# Nanobody substitutions against a Bacillales methyltransferase

The nanobody covers a largely hydrophobic patch of β-strands and the neighbouring helical surface on a class I SAM-dependent methyltransferase from Bacillales. Every structure and outcome described here is computed, and none is measured.

Target sequence: MPQDTETERVDLTAMPYADETFDAVICSHVLEHITEDHKAMTELCRVLKPGGWSILQVPIALNFEEILEDPTVTSPQARKEHFGQDDHVRIYNRKGFVGRLEAAGFHIVLFNLAEKYGVEEANLYGLSEKDTLYIGTKKTVPAQ

Starting nanobody: EVQLVESGGGLVQAGGSLRLSCVASGITSHLIFMAWYRQPPGNERDWVATIIVEEEFYADSVKGRFTVSRDNAKNTLYLQMNSLEPEDTATYYCWDYMRKIWGQGTLVTVSS

A model of the two together, with the target as the first chain:
């Protein structure tokens, strides 16, 4: 069954599930709130079955060359000023986001739906011309 | 309103093949984020296969035997099922991840 993390009250850095429990995981607009995103990404990969898949979405700053994060920025006001939202702890760039996911064990495929199906189609899914869909699979030996 | 209707189920002998269809109506866009699930008699609904844009994913139990595909011109999702086994007996459902709707199901019975 599909699982969606946006309504779950589960600590993504230490999920109470066995290895390889889920066929699919959708994690949308969560990772930018988690200080230890590496742990959360490792856990998301751990709970996927071999050949399982995920949709992994965060706000992406395409013009950034690095992920913007500063662990000393902890108050809601400082986070809003630094990251644009009072509960965000970073702003991802694309290379950084994909790189962290790959280090956690994902293989990432990117699609621009507007390029593939036209901007009107992408807009029906809340995606603009510049937005990218991130699809992750659990890395498996050479079946990529 | 968007509706999904499955068809193509039936009784088939083990080793046989069936092709299921899931036709979408009331849709003005493509079937991009779709899956097949199945519910064996007296059991929970299990994931079978997923097609996301052009990426296909399969449960281990059906890899190499089942193929998911899509015909956008007909707003139809397909599941080609080959080398069927009695354990494949189930009601098969299509699922639209983005619209969060299920089809009504089509029964597949595989006899030994």
């Amino acid at each position: 069954m599909p699982q969606d993390t946006e309504t779950e009250r589960v600590d993504l850095t230490a999920m109470p599930y066995a290895d390889e429990t889920f066929d699919a995981v959708i994690c949308s607009h969560v990772l930018e709130h988690i200080t230890e995103d590496h742990k959360a990404m490792t856990e998301l990969c751990r709970v996927l079955k071999p050949g399982g898949w995920s949709i992994l979405q965060v706000p992406i700053a395409l013009n950034f060359e690095e992920i913007l994060e500063d662990p000393t920025v902890t108050s809601p006001q400082a986070r809003k000023e630094h990251f644009g939202q009072d509960d965000h702890v970073r702003i991802y760039n694309r290379k950084g986001f994909v790189g962290r996911l790959e280090a956690a064990g994902f293989h990432i495929v990117l699609f621009n739906l507007a390029e593939k199906y036209g901007v009107e189609e992408a807009n029906l899914y809340g995606l603009s011309e510049k937005d990218t869909l991130y699809i992750g699979t659990k890395k498996t030996v050479p079946a990529q | 309103e968007v509706q999904l209707v499955e068809s193509g189920g039936g009784l088939v002998q083990a080793g046989g093949s069936l092709r299921l269809s899931c036709v979408a109506s009331g849709i003005t866009s493509h079937l991009i984020f779709m899956a097949w699930y199945r519910q064996p008699p007296g059991n929970e609904r299990d994931w079978v296969a997923t097609i996301i844009v052009e990426e296909e994913f399969y449960a281990d139990s059906v890899k190499g035997r089942f193929t998911v595909s899509r015909d956008n011109a007909k707003n139809t999702l397909y599941l080609q099922m080959n080398s069927l086994e009695p354990e494949d007996t189930a009601t098969y459902y299509c699922w639209d991840y983005m619209r969060k709707i299920w089809g009504q199901g089509t029964l597949v019975t595989v006899s030994s």

Numbering is sequential along each chain and follows no antibody scheme. At the start, the binder's CDR1 reaches the target's helical Tyr117, Glu121 and Tyr125, CDR2 lies across strand residues including Trp53, and CDR3 meets Trp53, Tyr125 and the N-terminus.

Each design modifies the working design, meaning the best so far, and is compared with it. Substitutions are always in the binder and carry forward only when the design scores higher.

## 1. T50I/F57Y

Problem: What happens when T50I removes a hydroxyl from CDR2 and F57Y adds one?

Solution: The design scores below the starting nanobody. Binder Thr50 and Phe57 both rest against target Trp53, with Phe57 also reaching target Thr137. The variant has no reliable pose, so its contacts are unknown and neither substitution can be singled out.

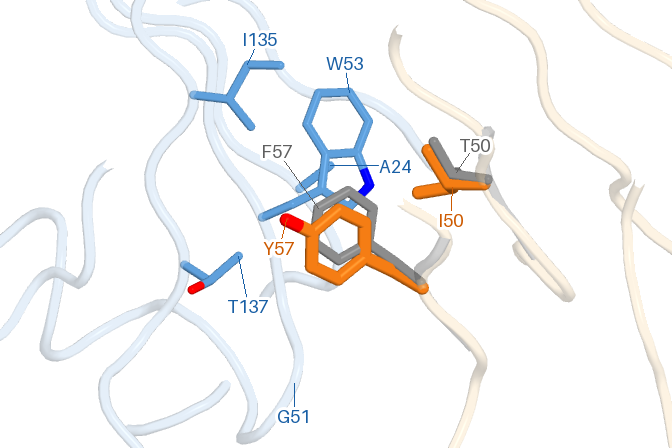
T50I/F57Y overlaid on the earlier pose near target Trp53, Ile135 and Thr137, with old side chains gray, new ones orange and target residues blue. The close-ups each come from a single predicted structure, whose polar contacts are dashed; a bond that most other predictions lack is treated as absent in the text.

## 2. H30P

Problem: How does H30P, a proline in CDR1, affect the complex?

Solution: Predicted affinity falls sharply. Binder His30 lies against target Tyr117 and Glu121, hydrogen bonding to Glu121 through both side chain and backbone. Proline has no hydrogen bond donor and restricts the loop, which may explain why no dependable pose emerges.

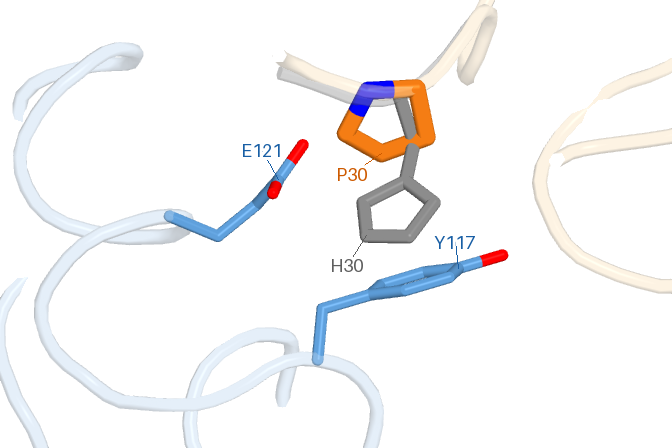
H30P overlaid on the earlier pose beside target Tyr117 and Glu121.

## 3. F57M

Problem: What does F57M do by replacing a CDR2 ring with a flexible chain?

Solution: It is predicted to boost binding, and this becomes the working design. Binder Phe57 touches target Trp53 and Thr137, whereas Met57 keeps Thr137 and reaches target Gly51 in a loop. Methionine may follow this edge of the sheet more easily than a rigid ring.

CDR1 also shifts. Binder Ile32 trades target Glu121 and Tyr125 for Phe111, while binder Phe33 trades target Tyr125 for Trp53 and Ile135. The benefit may therefore extend beyond position 57.

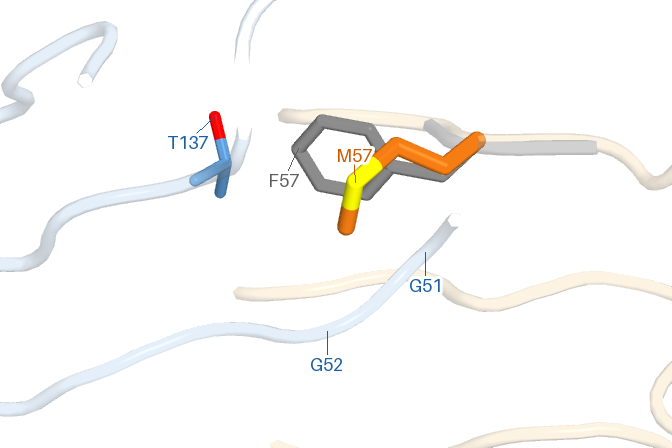
F57M beside target Gly51, Gly52 and Thr137, with the old binder overlaid on the new pose.

## 4. E55F/Y97I

Problem: How does the binder fare with E55F in CDR2 and Y97I in CDR3?

Solution: The predicted effect is strongly negative. In the working design, binder Glu55 hydrogen bonds to target His107 and touches Val109, while binder Tyr97 leans on target Trp53. The pair removes a hydrogen bonding group and the CDR3 tyrosine ring. With the new pose uncertain, either loss could be responsible.

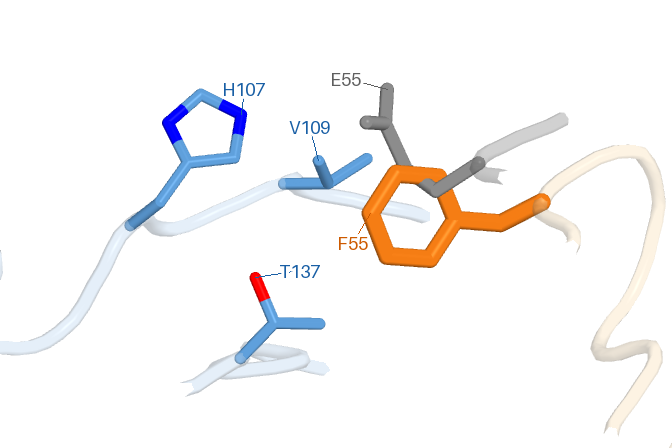
E55F near target His107, Val109 and Thr137.

## 5. E54W/E55Y

Problem: What follows when E54W/E55Y turns both CDR2 glutamates aromatic?

Solution: This design scores far below the working design. Binder Glu54 forms a salt bridge with target Lys116, which tryptophan cannot reproduce, and Tyr55 is much bulkier than the glutamate beside target His107 and Val109. Lost charge pairing and crowding are both plausible, but there is no trustworthy pose to separate them.

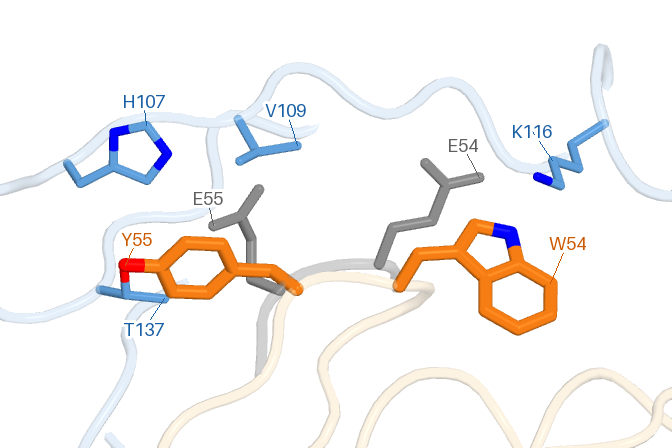
E54W/E55Y overlaid on the earlier pose near target His107, Val109, Lys116 and Thr137.

## 6. I52M

Problem: What is the effect of I52M, one hydrophobic CDR2 residue for another?

Solution: Predicted affinity drops steeply. Binder Ile52 sits against Trp53 and Ile135 on the target's strands, and the methionine variant cannot be placed with confidence. Hydrophobicity alone seems insufficient here, and the compact, branched shape of isoleucine may matter.

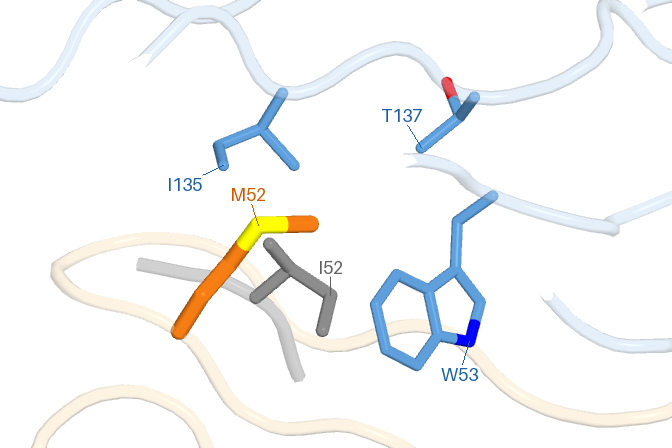
I52M beside target Trp53, Ile135 and Thr137.

## 7. Y97L

Problem: How does Y97L, an aliphatic substitution in CDR3, compare?

Solution: It is predicted to diminish binding. Binder Leu97 touches target Trp53 just as Tyr97 does, and binder Met98 gains contacts with target Trp53 and Ile55. Those contacts do not explain the decline, though a flat ring may suit the tryptophan better than leucine does.

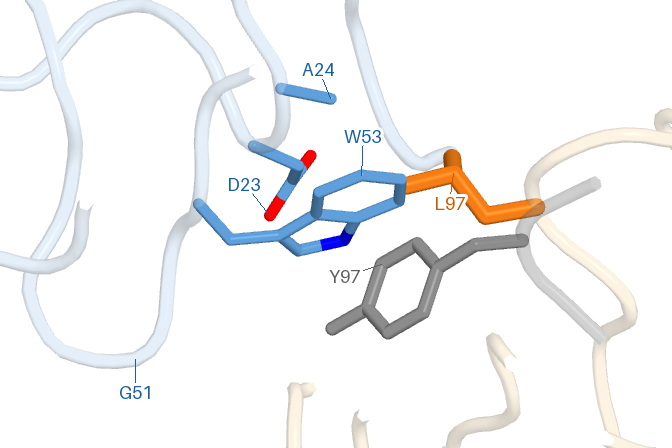
Y97L near target Asp23, Ala24, Gly51 and Trp53.

## 8. Y97R

Problem: What happens when Y97R brings a positive charge to the same position?

Solution: The design scores far lower than the working design. Binder Tyr97 gives up its place against target Trp53, and no reliable pose is found for arginine. Although target Asp23 is nearby, a flexible, charged chain seems a poor replacement for the aromatic ring.

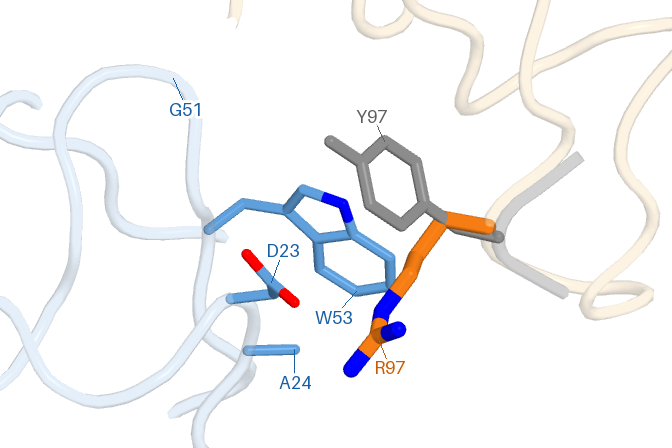
Y97R near target Asp23, Ala24, Gly51 and Trp53.

## 9. Y97W

Problem: What does the larger ring system of Y97W do?

Solution: Predicted affinity rises, and Trp97 enters the working design. It keeps the tyrosine's contact with target Trp53 and extends to target Pro2, Asp4, Asp23 and Ala24. Binder Glu55 also picks up target Thr137. The indole probably helps by staying aromatic while covering more surface.

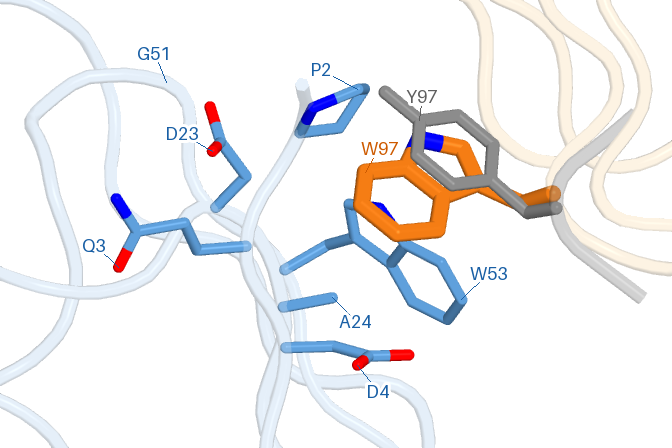
Y97W among target Pro2, Asp4, Asp23, Ala24 and Trp53.

## 10. E55L/W97Y

Problem: What results from E55L in CDR2 combined with W97Y, a return to tyrosine?

Solution: The predicted effect is positive, so the working design now carries Leu55, Met57 and Tyr97. Binder Glu55 had a hydrogen bond to target His107, a salt bridge to Lys139 and contacts with Val109 and Thr137. Leu55 touches only Val109. Binder Tyr97 keeps target Ala24 and Trp53 but releases Pro2, Asp4 and Asp23.

Elsewhere, binder Ile32 moves from target Phe111 to Glu121, and binder Phe33 from target Ile135 to Tyr125 and Leu133. Binder Asn72 loses a hydrogen bond to target Tyr117.

This sequence differs from design 3 only by E55L and outranks it, so leucine helps when Tyr97 is present. It plausibly suits the nonpolar valine better than a carboxylate does. The reversion's own effect is not isolated.

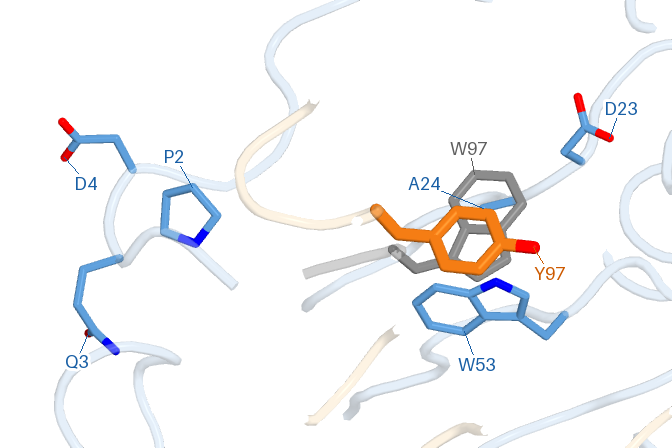
W97Y near target Pro2, Asp4, Asp23, Ala24 and Trp53.

## 11. H30R/F33L

Problem: How does CDR1 respond to H30R/F33L?

Solution: The pair is predicted to diminish binding greatly. Binder Arg30 still touches target Glu121, but lacks histidine's hydrogen bonds and its contact with target Tyr117. Binder Leu33 retains target Trp53 while losing the phenylalanine's reach to Tyr125 and Leu133. Binder Ser29 and Ile32 also leave Glu121, with Ile32 turning to Tyr125. Either substitution could loosen the loop's hold on the helical surface.

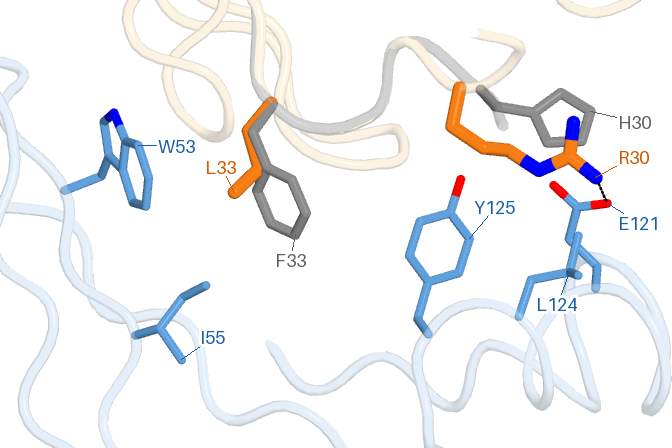
H30R/F33L near target Trp53, Glu121 and Tyr125, with the old binder overlaid on the new pose.

## 12. H30W/M57N

Problem: What comes of H30W in CDR1 together with M57N in CDR2?

Solution: Predicted affinity falls a long way. Binder Trp30 keeps a hydrogen bond to target Glu121 but loses the backbone one, along with target Tyr117. The shorter, polar Asn57 touches only target Gly51, whereas Met57 by now also reaches Trp53 and Thr137. Binder Tyr37 loses its hydrogen bond to target Asp23. Both substituted sites lose contacts, so either may contribute.

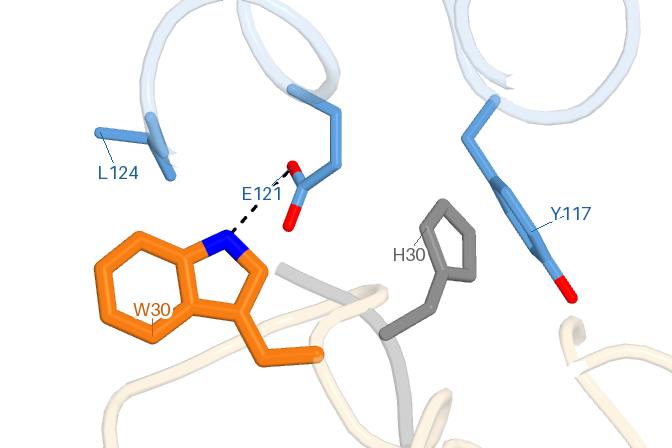
H30W beside target Tyr117, Glu121 and Leu124.

## 13. I52R/E54S

Problem: What happens when I52R/E54S adds a positive charge to CDR2 and removes a negative one?

Solution: The predicted effect is heavily negative, and the pose is unresolved. Arginine replaces binder Ile52 against the hydrophobic target residues Trp53 and Ile135. Serine replaces binder Glu54, which touches target Phe111 and pairs with Lys116. A charge on a nonpolar patch and a missing salt bridge could each be costly.

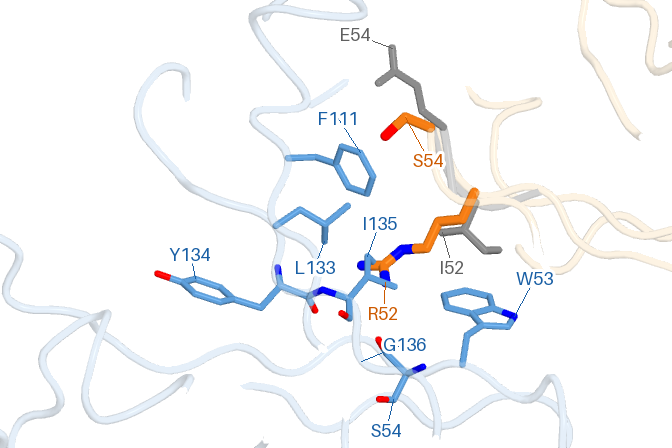
I52R/E54S overlaid on the earlier pose near target Trp53, Phe111, Leu133 and Ile135.

## 14. Y97I

Problem: How does Y97I fare on its own?

Solution: It scores far below the working design. Binder Ile97 keeps target Trp53 but loses the tyrosine's contact with Ala24. Binder Phe33 shifts from target Trp53 to Leu113, which binder Ile32 leaves, and binder Glu54 loses target Phe111. As with leucine and arginine, the result suggests that this position favors an aromatic ring.

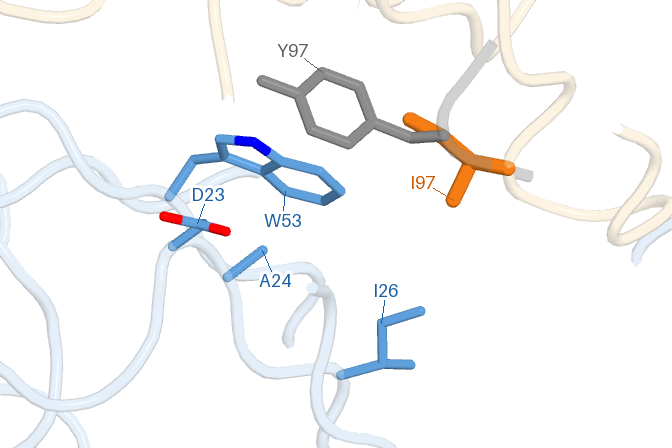
Y97I near target Asp23, Ala24, Ile26 and Trp53.

## 15. L55F

Problem: What does L55F do by enlarging this hydrophobic CDR2 residue?

Solution: Predicted affinity declines markedly. Binder Phe55 adds target His107 and Thr137 to leucine's contact with Val109. However, binder Ser29 loses target Glu121 and binder Met98 loses target Ile26. The ring may nudge the whole nanobody out of position, showing that more local contact need not mean a better fit.

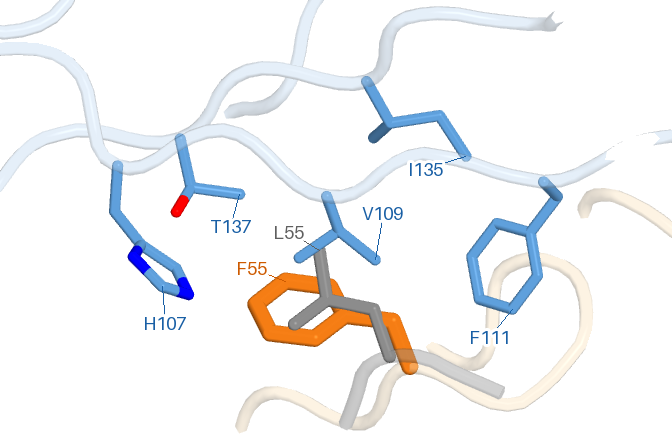
L55F near target His107, Val109, Phe111 and Thr137.

## 16. I32F

Problem: What is the effect of an aromatic ring introduced into CDR1 by I32F?

Solution: The predicted effect is negative. Binder Phe32 keeps isoleucine's contacts with target Leu113, Tyr117 and Glu121, and adds Tyr125. Binder Ser29 moves from target Glu121 to Leu124 and Tyr125, hydrogen bonding to the latter. Meanwhile binder His30 loses target Tyr117 and binder Phe33 loses target Leu133. The extra bulk appears to displace its neighbours.

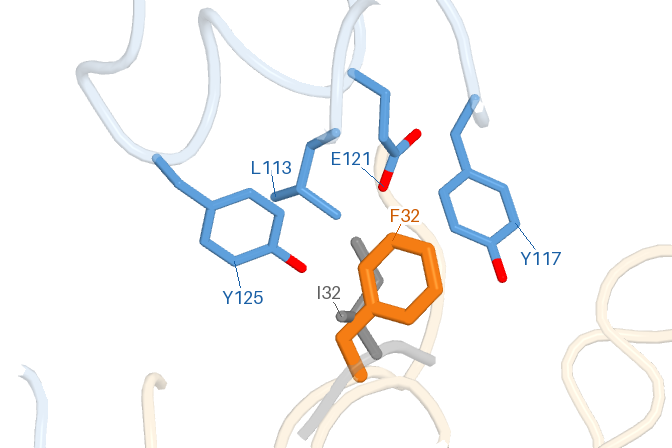
I32F among target Leu113, Tyr117, Glu121 and Tyr125.

## 17. F33Y/Y97W

Problem: How does F33Y in CDR1 combine with Y97W in CDR3?

Solution: Together they are predicted to diminish binding substantially. Binder Tyr33 keeps phenylalanine's contacts with target Trp53, Tyr125 and Leu133, while binder Trp97 adds target Pro2, Gln3, Asp4 and Asp23. Binder Ser29, Tyr37 and Met98 lose their links to target Glu121, Asp23 and Ile26, respectively. The new hydroxyl may sit poorly on a hydrophobic patch, or Trp97 may suit this background less than that of design 9. These explanations remain untested separately.

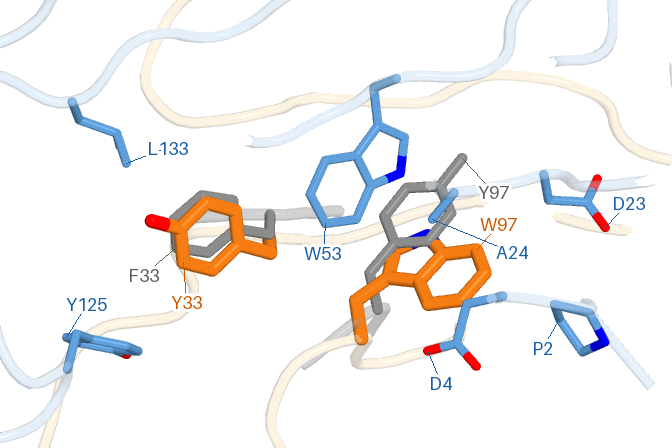
F33Y/Y97W near target Asp23, Ala24, Trp53, Tyr125 and Leu133.

## What the target wants from a binder

The best overall is design 10, which carries E55L/F57M. It scores far above the starting nanobody and has a confidently predicted interface.

Final nanobody: EVQLVESGGGLVQAGGSLRLSCVASGITSHLIFMAWYRQPPGNERDWVATIIVELEMYADSVKGRFTVSRDNAKNTLYLQMNSLEPEDTATYYCWDYMRKIWGQGTLVTVSS

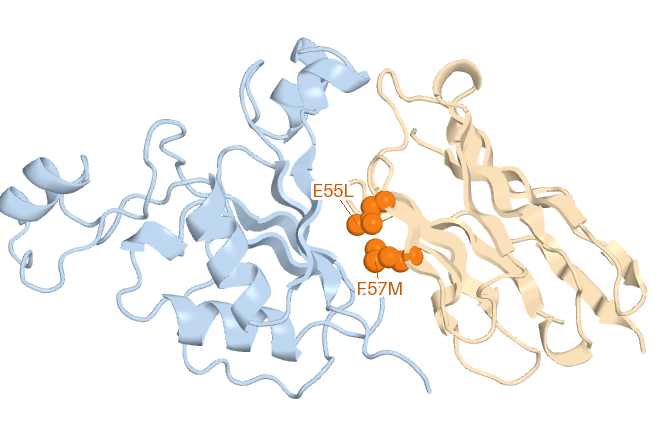
The final complex, with the target pale blue, the binder pale orange and the E55L/F57M side chains as orange spheres.

On the target's strands, the predictions favor hydrophobic side chains of particular shapes. These are binder Ile52 against target Trp53 and Ile135, Leu55 against Val109, and flexible Met57 across Gly51, Trp53 and Thr137. Binder position 97 favors an aromatic ring beside target Ala24 and Trp53. Tyrosine serves in the best design, and tryptophan helps in the Glu55 background.

Toward the helices, the predictions favor keeping binder His30 hydrogen bonded to target Glu121, and Ile32 against Leu113, Tyr117 and Glu121. They also support retaining binder Phe33 across target Trp53, Tyr125 and Leu133, and the salt bridge from binder Glu54 to target Lys116, although those two positions are varied only alongside others.

The predictions argue against proline at binder position 30, methionine at 52, phenylalanine at 32 or 55, and leucine, isoleucine or arginine at 97. Added bulk deserves caution wherever it disturbs contacts elsewhere in the interface.